Researcher: A tyrosine on a loop stands out at this site, beside a hydrophobic patch formed by helix and strand residues. The target is a DUF3888 domain-containing protein from Paenibacillus.

Its sequence is: MLMLFLLPYIEERLPDIYEPLLTVTPMLYPYMAEVVEVRRANGFRGYSFKCTIEVVPTVGPHIPVGKDRFTFEISVKKVKVIGTQHLKDPDKDHFPPNYADVLR

The starting minibinder is: NNNNGGGIFTDKQIALFLLTFVIAALAKLQRILREVEKKKGRKDTAKEDDKVASEFADKAHAAAEEIERLLRDEGDLQRAQEVFHEAIYGN

This is the structural model for those sequences.
């Protein structure tokens, strides 16, 4: 439920992150996404949350091409990506040869 | 996490329930705003959208407060779920 709601907000940012690295935009699968932090942002009675999601984007048959973190601000009025962190580039040394044409 | 001396739910359990409610409320707000656009055609009024969002946000916030009170102060999951359901699926 949470991932299905949040993944579209992440997916719209993948083209910009991966354009210098890949010839295609990678795919996100919910099972390759993880909540790494959730906290309340506005004191004891506040209903605003900060939530950090870590994803492993893939190409082809779920070949990992990176790792990214997205921090969200979530309240009853809005959801907003407030931070991004690119953690890994594609591992060119261990990339399947049949799919190497996606690497720049 | 024993904030009121009697709760049976941890702070993390309560936070997760509240986050789930907030996500459901956001999804409902998106549906409400789409219905407003459909009913009024393509008349774009950012001021009207802000008013609708604020009114819903006030109601959702009040429901979240009642949900937290029911979980934290009374340990009453069934009533918290009823408040959740009415706020999301009621009028």

How do they meet?

Modeller: The binder's second helix lies against that tyrosine, Tyr47, while its first helix covers target residues including Phe5, Phe49, Ile74 and Val76. All structures and binding effects here are computed, with none measured. Each mutant is compared with the baseline, the best design so far.

Researcher: What does E65L do in the second helix?

Modeller: It ranks worse. The binder's Glu65 rests against target Tyr47, but with leucine there the complex cannot be placed reliably. That leaves no trustworthy new contacts to explain the loss, and it does not show that the glutamate itself is needed.

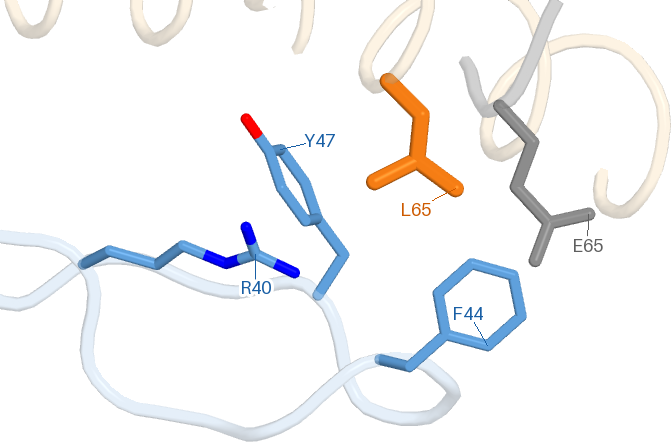
E65L, with the old side chain gray, the new one orange, and target Arg40, Phe44 and Tyr47 blue. Throughout, dashed lines are the polar contacts of just the one model drawn; some don't hold up in repeat predictions, and the text doesn't count them.

Researcher: And E68Y, a turn further along?

Modeller: The predicted effect is negative. The binder's Glu68 forms a salt bridge with target Arg40 and a hydrogen bond with target Tyr47. A bulky tyrosine may fit poorly there, though this mutant's binding geometry is too uncertain to tell. The starting design remains the baseline.

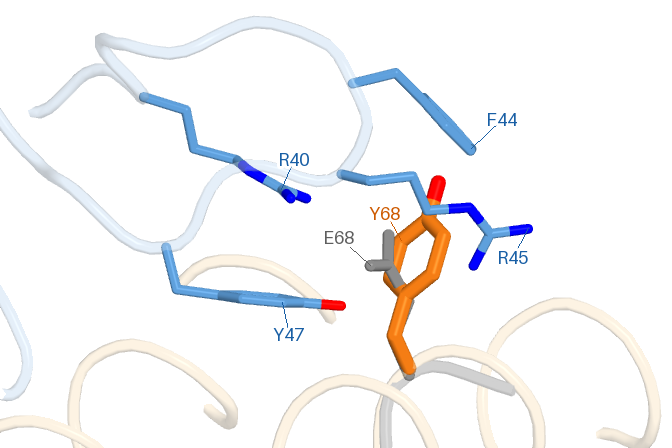
E68Y laid onto the earlier design's pose, near target Arg40, Arg45 and Tyr47.

Researcher: How does L26H fare in the first helix?

Modeller: It ranks far better and becomes the baseline. Binder Leu26 touches target Phe5, Val76, Lys77 and Lys78. Histidine instead lies against Val76, Lys78 and Val79, and hydrogen bonds to the backbone of Val76. That bond, which a leucine side chain cannot make, may fix the helix against the target loop. Elsewhere, binder Leu16, Leu19 and Ile23 gain contacts with target Val38, Leu2 and Leu6, respectively.

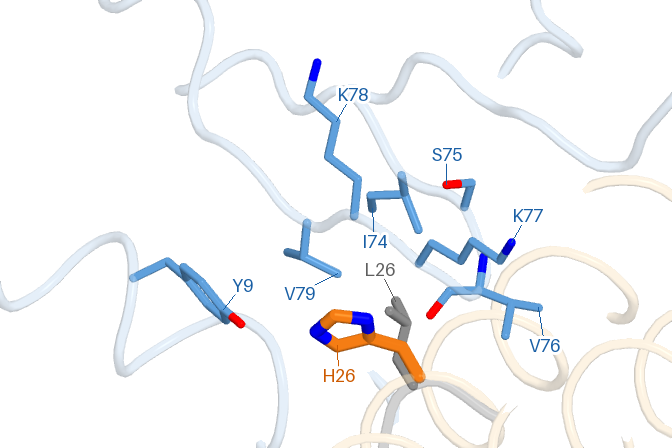
L26H beside the target stretch from Ile74 to Val79.

Researcher: What about H26M at the same position?

Modeller: That is computed to be unfavorable, so His26 stays. Methionine keeps contact with target Val76, Lys78 and Val79 and reaches Phe5, but loses the hydrogen bond. Binder Ile23 also parts from target Leu6 and Ile74, and binder Ala27 from Phe5. With both leucine and methionine below histidine, hydrophobic contact alone seems a poor replacement for bonding to the backbone.

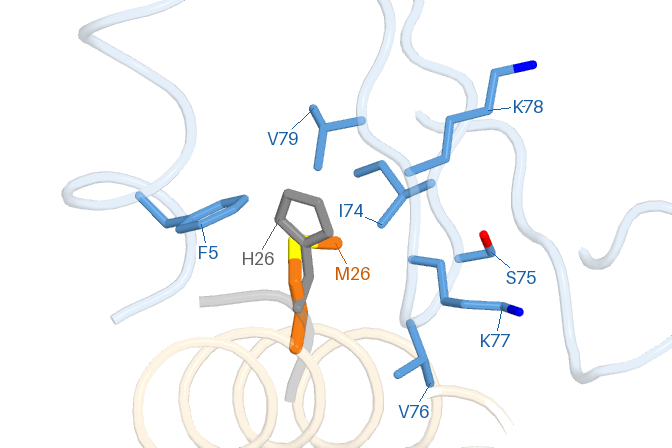
H26M with target Phe5, Val76, Lys78 and Val79.

Researcher: What happens with L19V, also in the first helix?

Modeller: The predicted effect is positive, and Val19 is carried forward. Leucine contacts target Leu2, Val38, Phe49, Cys51 and Ile74, whereas valine retains Val38, Phe49 and Ile74. The shorter side chain may sit more comfortably in this hydrophobic patch, although the contacts alone do not explain the gain.

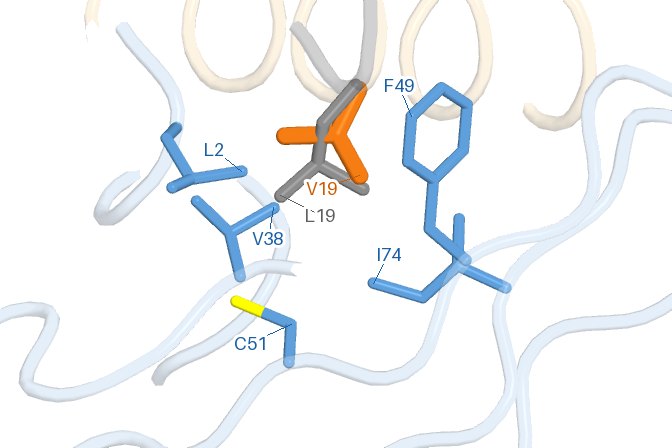
L19V among target Leu2, Val38, Phe49, Cys51 and Ile74.

Researcher: And A64M in the second helix?

Modeller: It ranks about the same, so alanine stays. Methionine adds target Phe49 to the existing contact with Tyr47. Around that tyrosine, binder Glu65 gains a hydrogen bond, Glu68 loses one and Leu18 loses contact, so the changes may cancel.

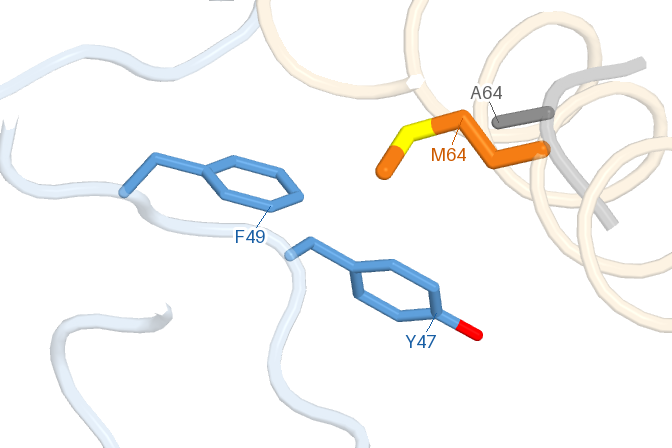
A64M next to target Tyr47 and Phe49.

Researcher: What comes of S54W, earlier in that helix?

Modeller: The predicted effect is neutral, and the baseline holds. Serine hydrogen bonds to target Lys77, which tryptophan only grazes, and binder Ala57 loses contact with target Val76. This bond to a flexible lysine appears dispensable.

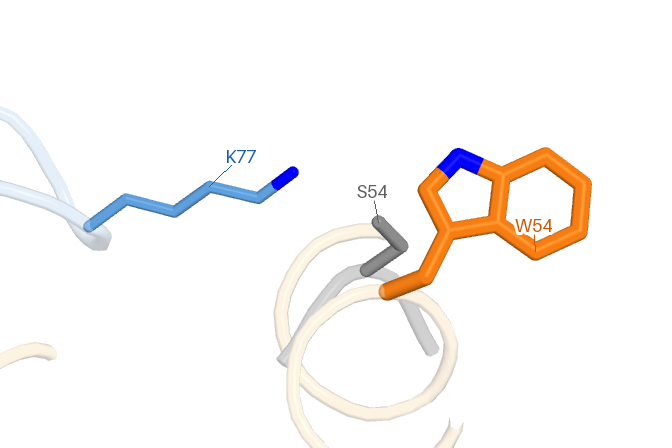
S54W beside target Lys77.

Researcher: How does T20Y compare, in the first helix?

Modeller: It ranks level with the baseline and is not kept. Threonine skims target Met1 and Leu2, while tyrosine settles against Phe5. That aromatic contact may be offset as binder Val19 loses target Val38 and Ile74, and binder Ala27 loses Phe5.

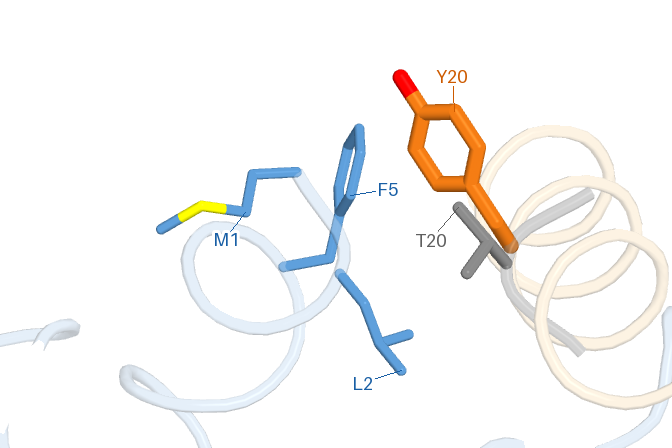
T20Y with target Met1, Leu2 and Phe5.

Researcher: Back in the second helix, what about E68L?

Modeller: It is computed to be neutral, and Glu68 stays. Leucine gives up the salt bridge to target Arg40 and the hydrogen bond to Tyr47, scarcely reaching either residue. Binder Leu18 also loses Tyr47, while binder Ala53 gains target Lys77. Since those polar bonds can go without a clear cost, their loss alone probably does not explain E68Y.

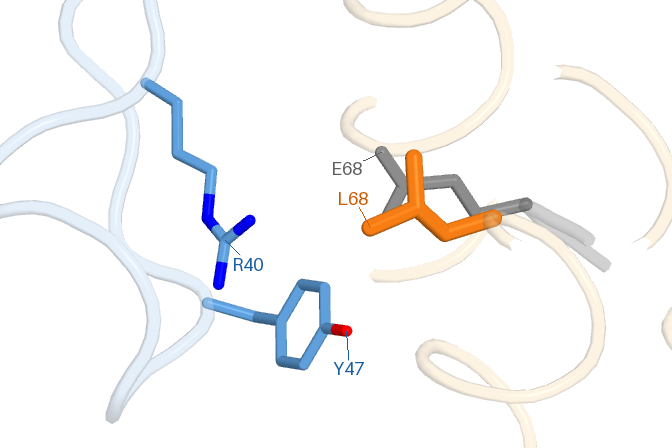
E68L near target Arg40 and Tyr47.

Researcher: What does V22S do in the first helix?

Modeller: This mutant ranks worse, so valine is retained. Binder Val22 sits against target Phe49, Ile74, Ser75 and Val76, and serine keeps only Ser75. Binder Val19, Ile23 and Leu29 also lose target Val38, Leu2 and Val76, respectively. A small polar side chain probably leaves the middle of the hydrophobic patch underfilled.

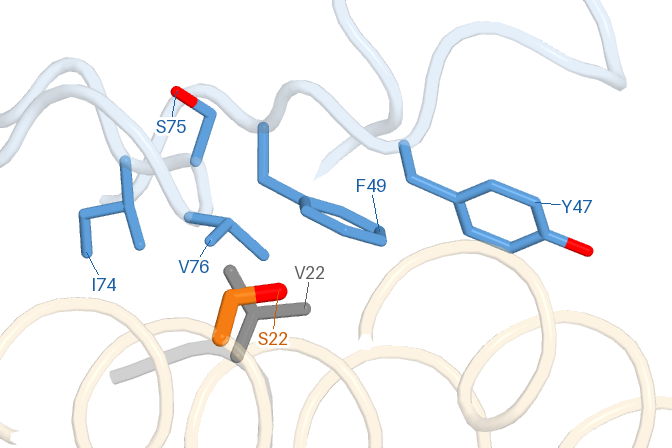
V22S facing target Phe49, Ile74, Ser75 and Val76.

Researcher: And H61L in the second helix?

Modeller: The ranking is essentially unchanged, and so is the baseline. Leucine leans on target Tyr47 as histidine does. Binder Ser54 loses its bond to target Lys77, and binder Phe56 and Ala57 lose target Val76, without evident cost.

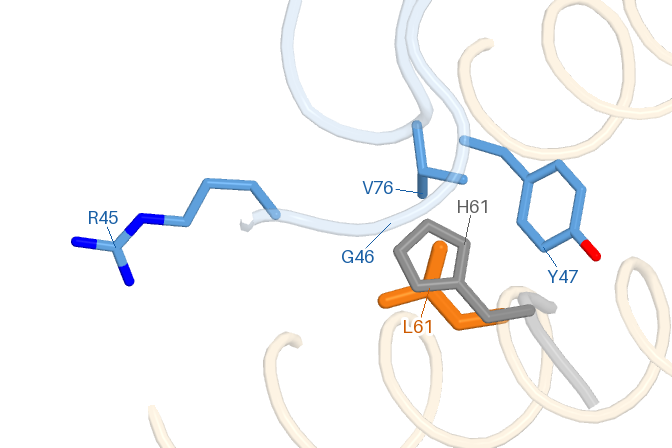
H61L with target Arg45, Gly46, Tyr47 and Val76.

Researcher: What about a polar substitution there, H61N?

Modeller: Its predicted effect is neutral too, and His61 remains. Asparagine also contacts target Tyr47, suggesting that this position accepts quite different chemistries.

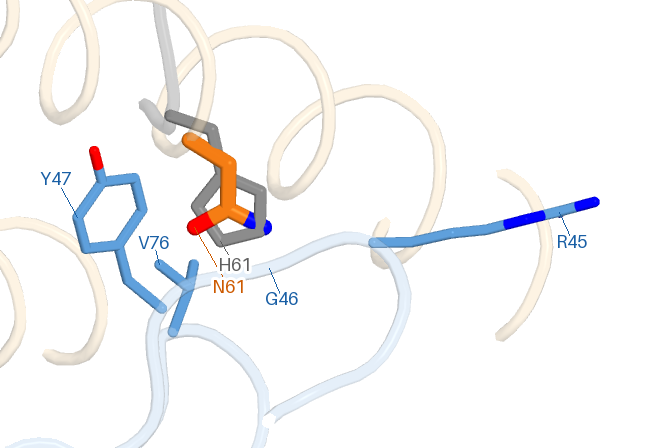
H61N beside target Tyr47, with Arg45, Gly46 and Val76.

Researcher: How does K12L fare, early in the first helix?

Modeller: It ranks much like the baseline, which keeps lysine. Binder Lys12 only brushes target Val35 and Val38, and leucine makes no consistent contact. Added hydrophobicity presumably has little to act on at this edge.

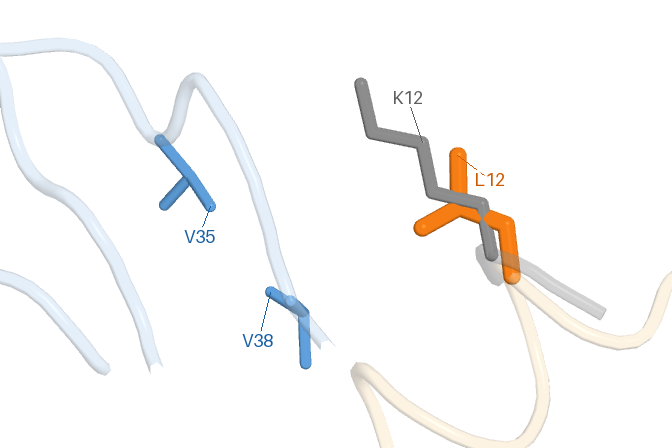
K12L near target Val35 and Val38.

Researcher: And I23L, further along that helix?

Modeller: It is computed to be favorable and joins the baseline. Isoleucine contacts target Leu2, Phe5, Leu6 and Ile74, and leucine exchanges Leu2 for Val79. The two side chains are the same size, so moving the branch point may improve the fit between the target's helix and strands. The gain comes even though binder Val19 loses target Val38 and Ile74.

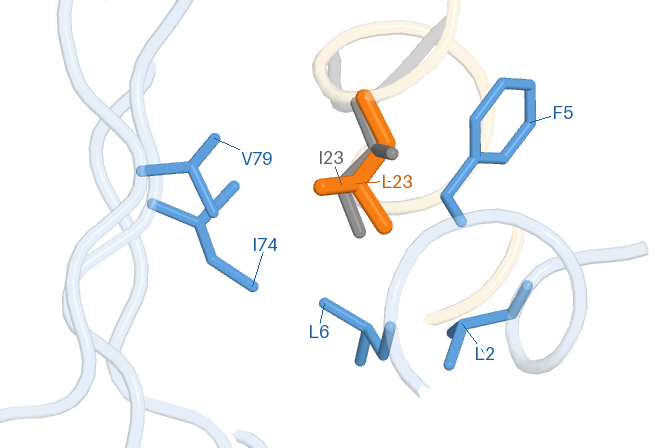
I23L among target Leu2, Phe5, Leu6, Ile74 and Val79.

Researcher: What is the effect of L18G in the same helix?

Modeller: The predicted effect is negative, so Leu18 stays. Leucine lies against target Tyr47 and Phe49, whereas glycine hardly reaches Phe49. Binder Val19 trades target Leu2 for Val38 and Ile74, and binder Val22 gains Tyr47, apparently without making up the difference. Glycine probably leaves the aromatic rings less covered and may also destabilize the helix.

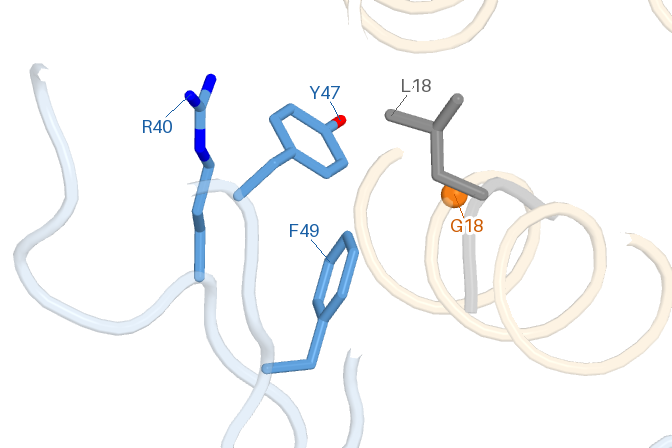
L18G with target Arg40, Tyr47 and Phe49.

Researcher: How does E65A compare, in the second helix?

Modeller: It is computed to make little difference and is not adopted. Alanine still touches target Tyr47, though the backbone hydrogen bond seen with glutamate is gone. The charge seems unnecessary, so the E65L result may reflect something particular to leucine in that earlier design.

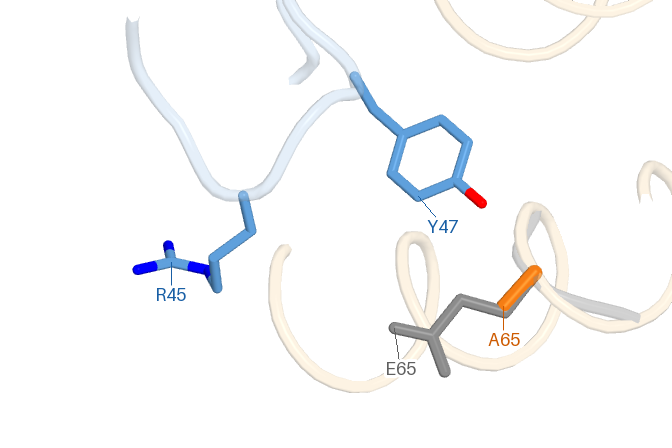
E65A beside target Arg45 and Tyr47.

Researcher: What about A15S in the first helix?

Modeller: The two rank about equally, and alanine stays. Both side chains contact target Val38, so a small hydroxyl group appears to be tolerated here.

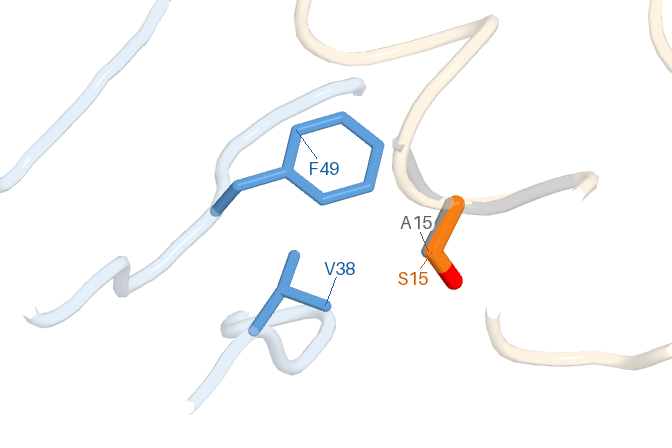
A15S near target Val38 and Phe49.

Researcher: And A25K, later in that helix?

Modeller: The predicted effect is neutral, leaving the baseline as it is. Lysine touches target Val76 as alanine does. Target Ile74 gains contact with binder Val19 and loses it with binder Val22, which looks like an even trade.

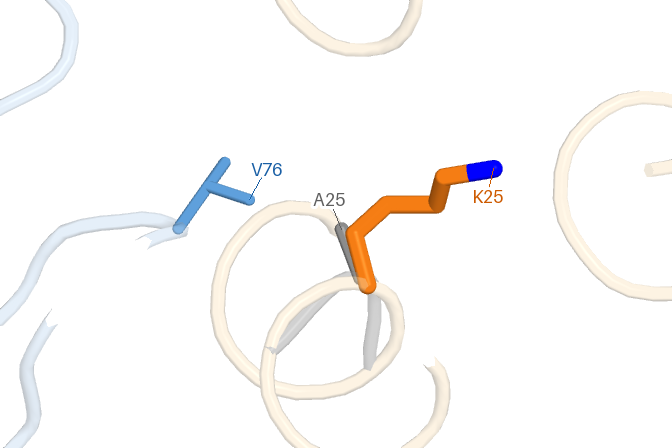
A25K next to target Val76.

Researcher: What does A53R do in the second helix?

Modeller: It ranks about the same and is not carried forward. Both alanine and arginine contact target Lys77, and the longer, charged side chain finds no new partner.

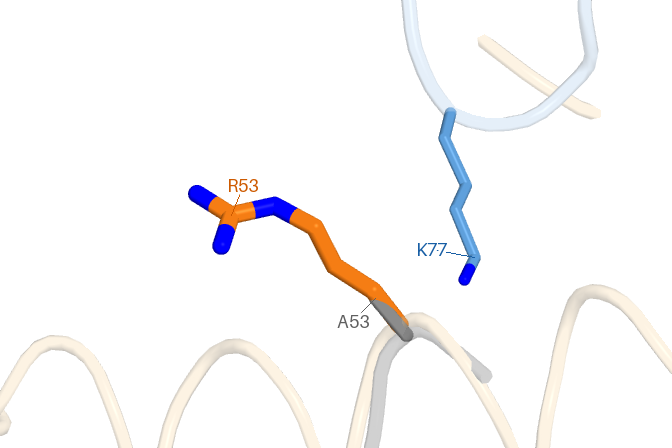
A53R beside target Lys77.

Researcher: Which design is best overall?

Modeller: L19V/I23L/L26H, which ranks far better than the start and has a confidently predicted interface.

Its sequence is: NNNNGGGIFTDKQIALFLVTFVLAAHAKLQRILREVEKKKGRKDTAKEDDKVASEFADKAHAAAEEIERLLRDEGDLQRAQEVFHEAIYGN

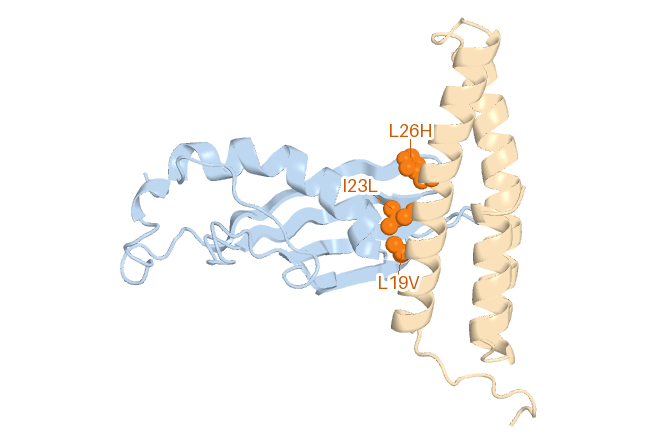
The final complex, with the target pale blue, the binder pale orange and the L19V/I23L/L26H side chains as orange spheres.

Researcher: So what does this target want from a binder?

Modeller: The predictions favor a first helix with well-fitted hydrophobic side chains. Binder Leu18 covers target Tyr47 and Phe49, and a compact Val19 meets target Leu2 and Phe49. Binder Val22 lies along target Ile74 to Val76, while Leu23 spans target Phe5, Leu6, Ile74 and Val79. Beside these, the largest predicted gain comes from histidine at binder position 26, which hydrogen bonds to the backbone of target Val76.

The second helix flanks target Tyr47 and Lys77 and is more permissive, with several of its polar contacts individually replaceable. Extra bulk at binder positions 20, 25, 53, 54 or 64 brings no computed benefit. The predictions argue against glycine at 18, serine at 22, leucine or methionine at 26 and, for less clear structural reasons, leucine at 65 or tyrosine at 68.